# Fitting an antibody to a Clostridium helix-turn-helix protein

This site poses a mixed chemical problem: greasy helical surfaces need covering, while the polar groups beside them need hydrogen-bond partners once water is displaced. The target is a helix-turn-helix domain-containing protein from Clostridium, and the binder is an antibody Fv.

Target sequence: MDEGQVLKTTIHLRQYRELAGLSVYKLSNLTGISRQSIMKIEKGSQPTANMIMKLCIALNVTPNELLGWEEKLNGERRITGGNDN

Starting design: VH: QVHLVQSGSELKKPGASVKVSCKASGYISSLQPIKWVRQAPGQGLEWMGWILQAFGMKAYAQGFTGRFVFSLDTSVDTAFLEISSLKTEDTGIYYCATSQDVSGSDFFGVFWNMDVWGRGTLVTVSS VL: QSVLTQPPSASGTPGQSVNISCSGSSSNIGRSYVYWYQQLPGTAPKLLIYRDNERPSGVPDRFSGSKSDTSASLAISGLRSEDEADYYCATPPIGIGGMLFGGGTKLTVL

Predicted starting complex, target first:
């Protein structure tokens, strides 16, 4: 099921960046990822593995959190209580 | 197993520069940052930032984005902190710290650990 | 941005218990692990608690950490004179790319 819409909604980059109070510019400076690439990823472009690791370090989130991995596997919002630190 | 050996005390005048070294003996993963912490006389611990071998990433806390530079020389397993245009308020002890823990499933649970500390480098800036 | 608030001092007598609080927010303690550091006079800090409540090897079990939504606490039971030190909470908040320290608590043992 490789639909472009699924890929555009799989990664929570904007959510975590905004929660952190970071502009695209500041996140770009922290990670070395270009502003254009960050904006494309927020619009559904697929990041590389290295980009995911850099973003996770800068945002202090796990890859599972950034990707929404458990939400995708379970397919529902009935995932409760399991994603807190 | 991992030890961080920091360079000795420095006495400097305002306007000079200083470069503090932090040599690791023992293995440190390229995914473990070297963290820098300052403590002014009689004050608490103040986060300065970190430098990571992997990805060439480094970050500075607010207030440390100008005159402070972190670098690594991996050929001698040494991290450096350089402070330019020294001011009297730069007086303090500068610590480097890292972790020797490596985690399989909980990487970020240990990434920010500081269980290995250097003894600190006293930098005194006075006229 | 975020601040971790600790009482500036705490005190107790030998054998008693003391708690040191650390107040934060949903953007730091509420999302990230809490760490505690002990700094004896004239020495480098020592990691005392990591991952909210875990002790490194060599830290006695009379030191314990706990965490609620946006606050953390360090408990020291069986207080001893050698526990007289400064204690710092720390946490890496989302989006700062680093660590946030509390202001520290000076513990006096009478």

All structures and outcomes here are computed predictions, not laboratory measurements. Residues are numbered sequentially along each chain, without an antibody numbering scheme.

## CDR-L3 and the target loop around Asn60

All told, the variant with heavy-chain Q100R and light-chain P92T is predicted to bind more strongly than the start. Thr92 keeps proline's backbone hydrogen bond to target Asn60 and also bonds to it through its hydroxyl. That plausibly helps, though Arg100 could contribute despite having no steady contact. Heavy-chain Phe107 and Phe108 also gain contact with target Met53. This becomes the working design.

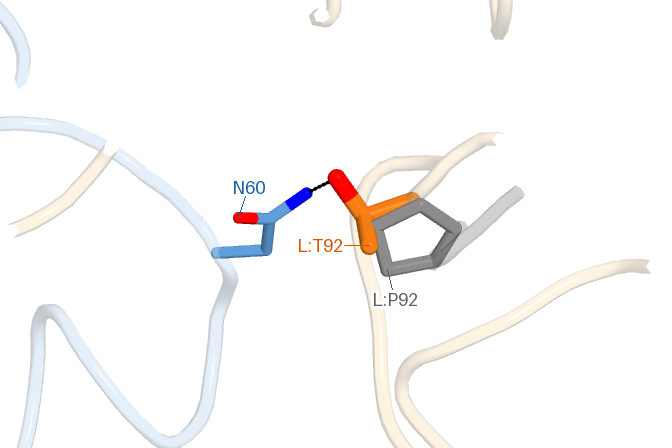
Light-chain P92T beside target Asn60, with the old side chain gray, the new one orange and the target blue. In every panel, a dashed line is a polar contact in that particular model; the text goes by what most predictions agree on, which may be fewer bonds.

Light-chain R51N/G95Y rates as affinity-reducing in the model and is dropped. Position 51 has no steady partner either way. Tyr95 lies against target Ala20 and Leu22, but the pose shifts and glycine's backbone hydrogen bond to target Leu59 disappears, apparently a poor trade.

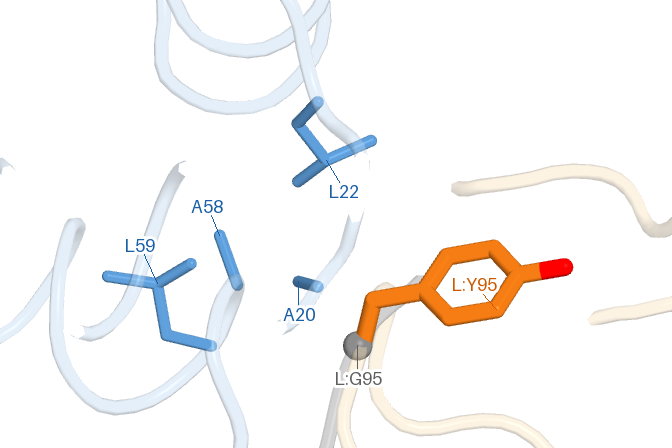
Light-chain G95Y with target Ala20, Leu22, Ala58 and Leu59.

When heavy-chain K58S and light-chain D52N/I96P are modeled, the complex is stabilized, and all three join the working design. The pose shifts, yet Pro96 covers target Leu22 and Leu30 as isoleucine did, position 58 still grazes Leu30, and position 52 still lacks a steady partner. Proline may stiffen the loop, but the contacts do not explain the gain.

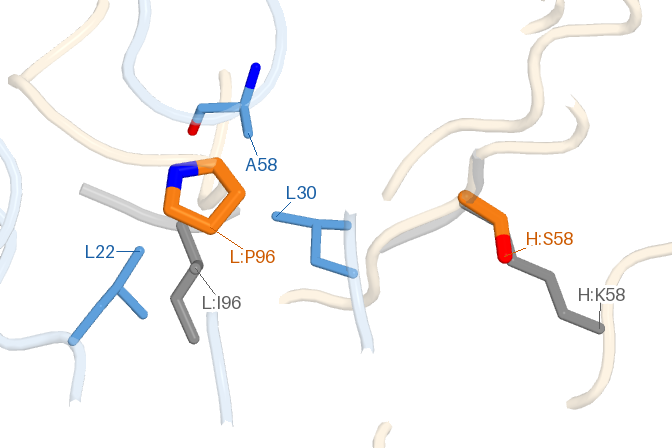
Light-chain I96P and heavy-chain K58S near target Leu22, Leu30 and Ala58, with the old binder laid onto the new pose.

Heavy-chain S58Y with light-chain G95W is expected to make a poorer binder than the working design. Tyr58 only brushes target Leu30, as serine does. Trp95 reaches target Leu22 and Lys26 but gives up the Leu59 bond, and light-chain Thr92 and Pro93 lose their backbone bonds to target Asn60. Bulk here seems to displace the loop.

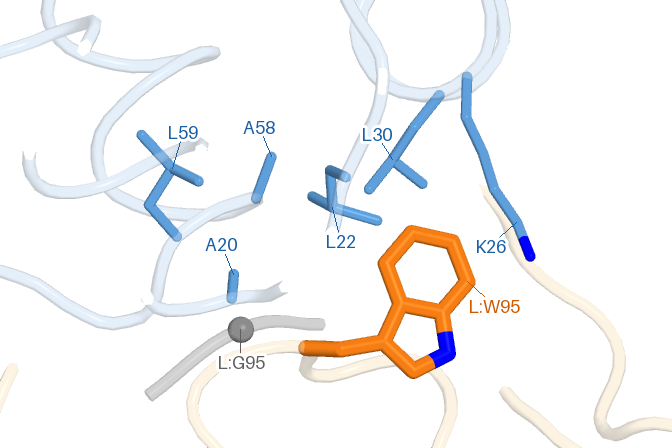
Light-chain G95W with target residues including Leu22, Lys26 and Leu59.

Assessed for binding, light-chain Y33E/G95K is computed to hold the target less strongly. Position 33 makes no steady contact before or after. Lys95 merely skims target Ala20, the Leu59 bond goes again, and neighboring Ile94 comes off target Leu19 and Ala20. A flexible side chain apparently disturbs this turn too.

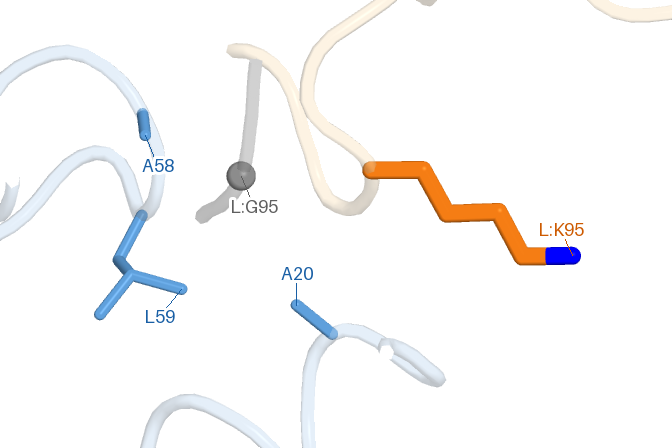
Light-chain G95K with target Ala20, Ala58 and Leu59.

If light-chain R31A/G95D is made, binding is predicted to be severely compromised. No reliable pose emerges, so the new contacts are unknown. In the working design, Arg31 only grazes target Leu19 while Gly95 bonds to Leu59, making glycine's loss the likelier cause.

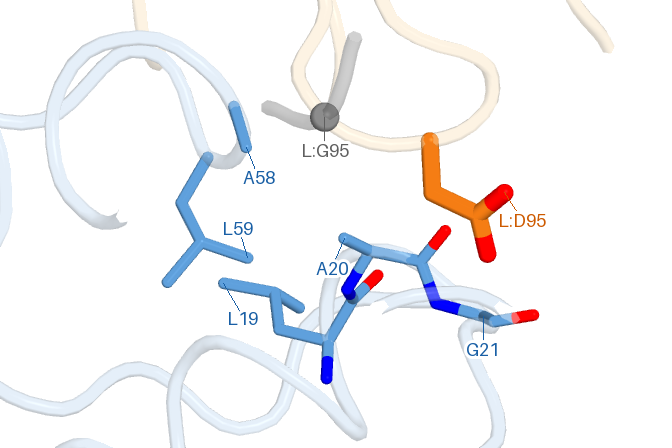
Light-chain G95D laid onto the earlier design's pose, near target Leu19, Ala20 and Leu59.

## The nonpolar surfaces around target Leu30 and Ile57

Overall, the variant with heavy-chain M57L and light-chain R31F is predicted to bind more weakly. Flexible Met57 spans target Leu30, Thr31, Lys54, Ile57 and Ala58, whereas the shorter, branched leucine keeps only Thr31 and Ile57. Phe31 swaps a glancing touch on target Leu19 for equally faint ones on Asn60 and Val61, probably too little to compensate.

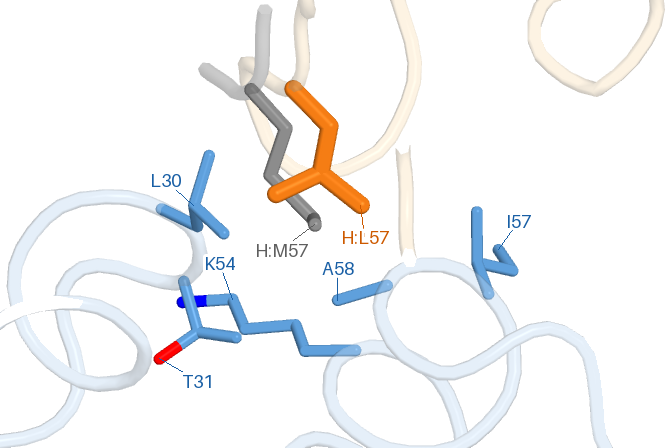
Heavy-chain M57L with target Leu30, Thr31, Lys54, Ile57 and Ala58.

The prediction for light-chain T92S/P96V is reduced affinity. Ser92 keeps the side-chain hydrogen bond to target Asn60 but loses the backbone one, and in the shifted pose Val96 leaves target Leu22 and Leu30. Either change could be unseating the loop.

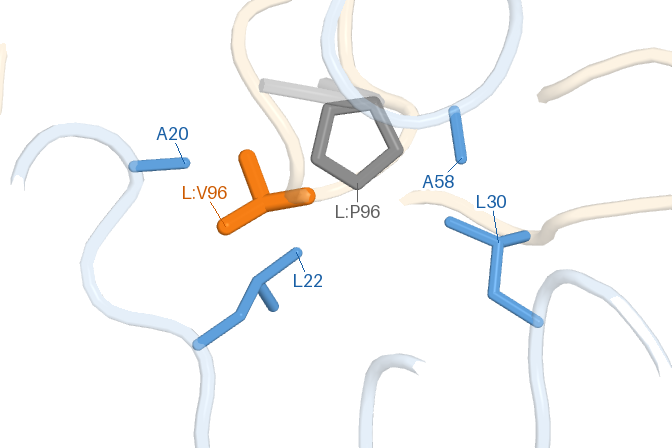
Light-chain P96V with target Ala20, Leu22, Leu30 and Ala58.

With light-chain S27F/I94V/P96V, the modeled complex is destabilized. Here Val96 retains proline's contacts, and Phe27 gains one with target Leu19. However, the smaller Val94 holds Ala20 while losing Leu19, and light-chain Pro93 loses its backbone bond to target Asn60. The added ring does not seem to cover these losses.

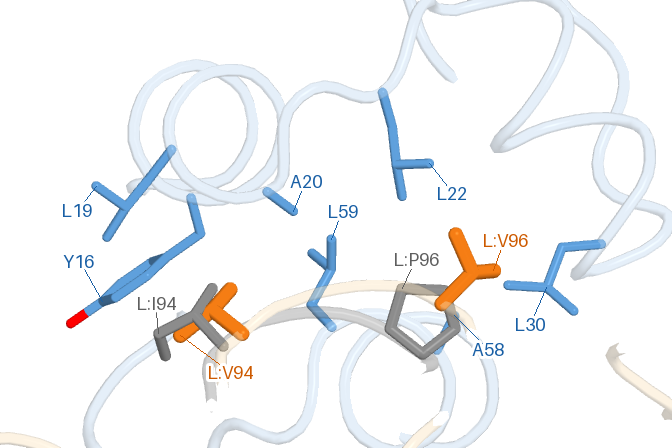
Light-chain I94V/P96V with target residues including Leu19, Ala20, Leu22 and Leu30.

Heavy-chain F107I/F108W with light-chain P96K is expected to give a far poorer binder, and the complex cannot be placed with confidence. In the working design, both phenylalanines meet target Met53, and Phe108 also covers Cys56, Thr62 and Pro63. Reshaping them while bringing a charge toward target Leu22 and Leu30 may spoil both patches at once.

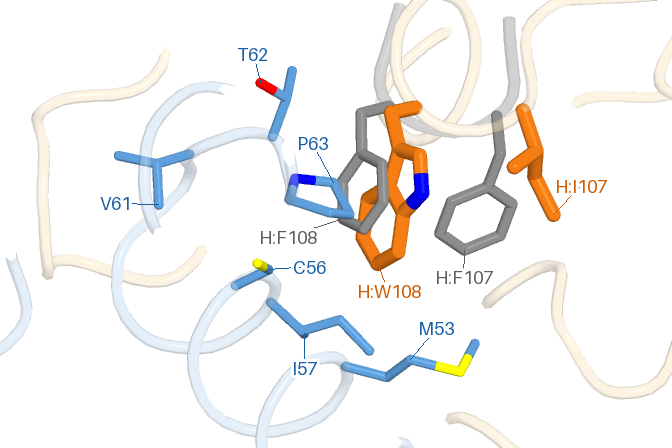
Heavy-chain F107I/F108W with target Met53, Cys56, Ile57, Val61, Thr62 and Pro63.

## CDR-H3 and its neighbors

As for binding, heavy-chain V110Y with light-chain P93E is computed to beat the working design, and both changes are kept. Position 110 has no steady contact either way, and Glu93 preserves proline's backbone bond to target Asn60. The benefit may be indirect: light-chain Arg31 forms a salt bridge with target Glu65, and heavy-chain Phe108 moves from target Met53 and Cys56 to Asn60 and Val61.

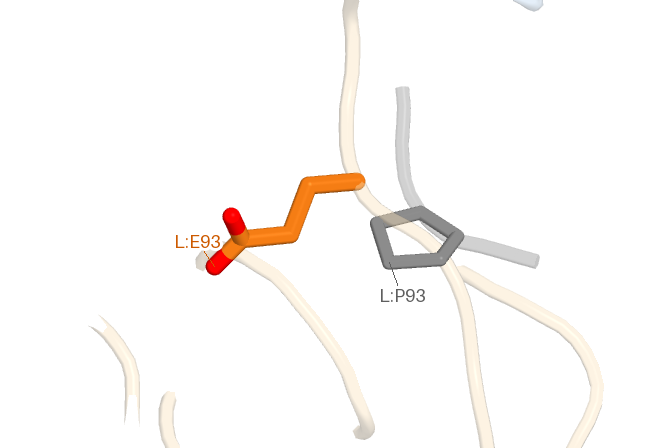
Light-chain P93E, with no target residue close enough to draw.

Make heavy-chain L52V/G109Y, and predicted binding suffers. Leu52 rests on target Ile57, which the shorter valine no longer reaches. Tyr109, like glycine, finds no steady partner, and neighboring Phe108 slips back to target Met53 and Cys56. Lost packing or an altered loop shape could be responsible.

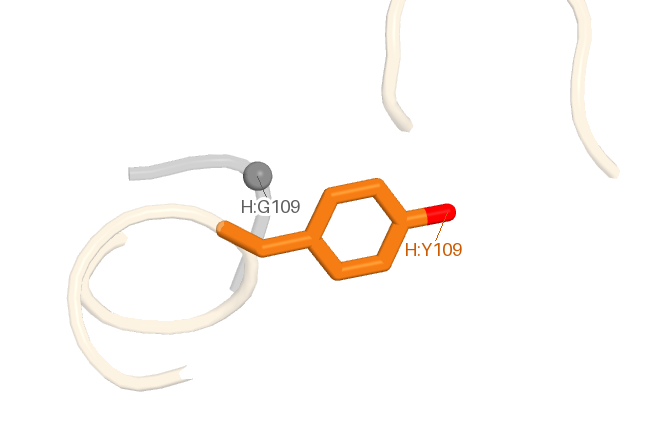
Heavy-chain G109Y, with no target residue near enough to show.

## The helix face and the target's tail

On balance, the heavy-chain F55E/S58D variant is predicted to bind more weakly. Phe55 lies across target Asn50, Met53, Lys54 and Ile57. Glu55 forms a salt bridge with Lys54 but abandons the rest, while position 58 still only skims target Leu30. A charge pair, which must compete with water, seems a poor substitute for broad aromatic coverage.

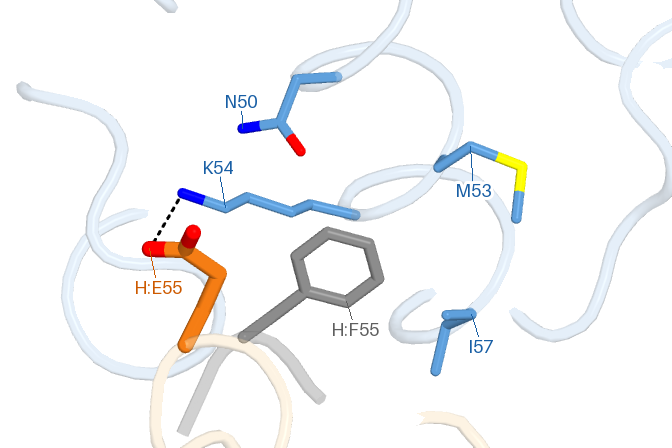
Heavy-chain F55E with target Asn50, Met53, Lys54 and Ile57.

Light-chain S32F/P96N is modeled as affinity-reducing. Asn96 keeps target Leu30 and adds a backbone bond to Ala58, but loses Leu22; its polar amide may suit these leucines less well than proline's ring. Phe32 presses on target Gly81 and Gly82, where serine only brushes the tail. Meanwhile, light-chain Tyr33 trades target Thr80 and Gly81 for Asn83, and light-chain Asn52 loses its bond to Gly82.

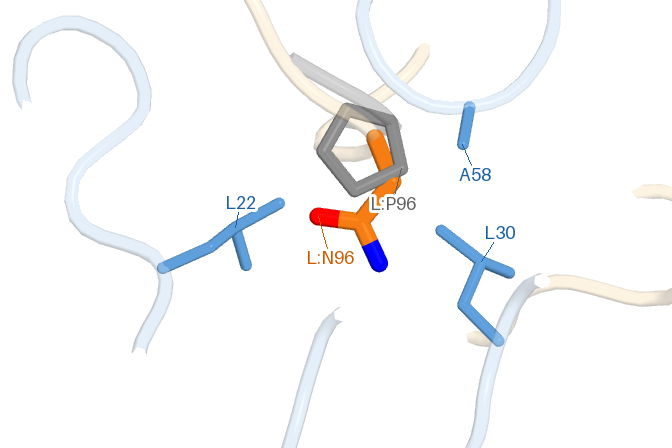
Light-chain P96N with target Leu22, Leu30 and Ala58.

Modeling heavy-chain F111N with light-chain N53I gives a less stable complex. Asn111 loses phenylalanine's contact with target Ile57, Ile53 loses asparagine's contact with target Asp84, and the pose shifts. Both look like mismatches, offering a polar group to a hydrocarbon and a hydrocarbon to a charge.

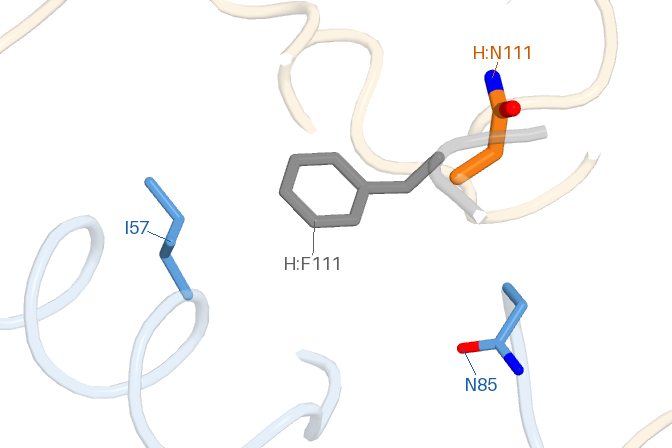
Heavy-chain F111N with target Ile57 and Asn85.

## The interface as a whole

The best design carries heavy-chain K58S/Q100R/V110Y and light-chain D52N/P92T/P93E/I96P. It is predicted to bind far better than the start, with a confidently modeled interface.

Final design: VH: QVHLVQSGSELKKPGASVKVSCKASGYISSLQPIKWVRQAPGQGLEWMGWILQAFGMSAYAQGFTGRFVFSLDTSVDTAFLEISSLKTEDTGIYYCATSRDVSGSDFFGYFWNMDVWGRGTLVTVSS VL: QSVLTQPPSASGTPGQSVNISCSGSSSNIGRSYVYWYQQLPGTAPKLLIYRNNERPSGVPDRFSGSKSDTSASLAISGLRSEDEADYYCATTEIGPGGMLFGGGTKLTVL

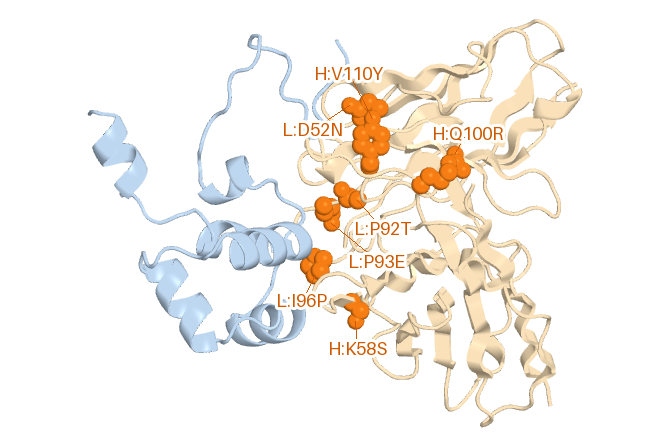
The final complex, with the target pale blue, the binder pale orange and side chains that differ from the start as orange spheres.

The predictions favor a nonpolar cradle for target Ile57, built from heavy-chain Trp50, Leu52, Phe55, Met57, Phe107 and Phe111. Target Asn60 wants hydrogen-bond partners, supplied by heavy-chain Trp112, the light-chain Thr92 hydroxyl and the Glu93 backbone, with heavy-chain Phe108 packed alongside.

In the light chain, they favor glycine at 95 for its backbone bond to target Leu59, flanked by nonpolar Ile94 (on target Tyr16, Leu19 and Ala20) and Pro96 (on Leu22 and Leu30). Light-chain Arg31 pairs with target Glu65, while that chain's Tyr33, Asn52, Asn53, Lys67 and Asp69 give the target's tail a largely polar resting place.

Every variant combines changes, so single-position lessons remain inferences. With that caveat, the predictions argue against adding a side chain at light-chain 95, putting polar residues at 96, or making the cradle's side chains shorter or more polar, even in exchange for a salt bridge.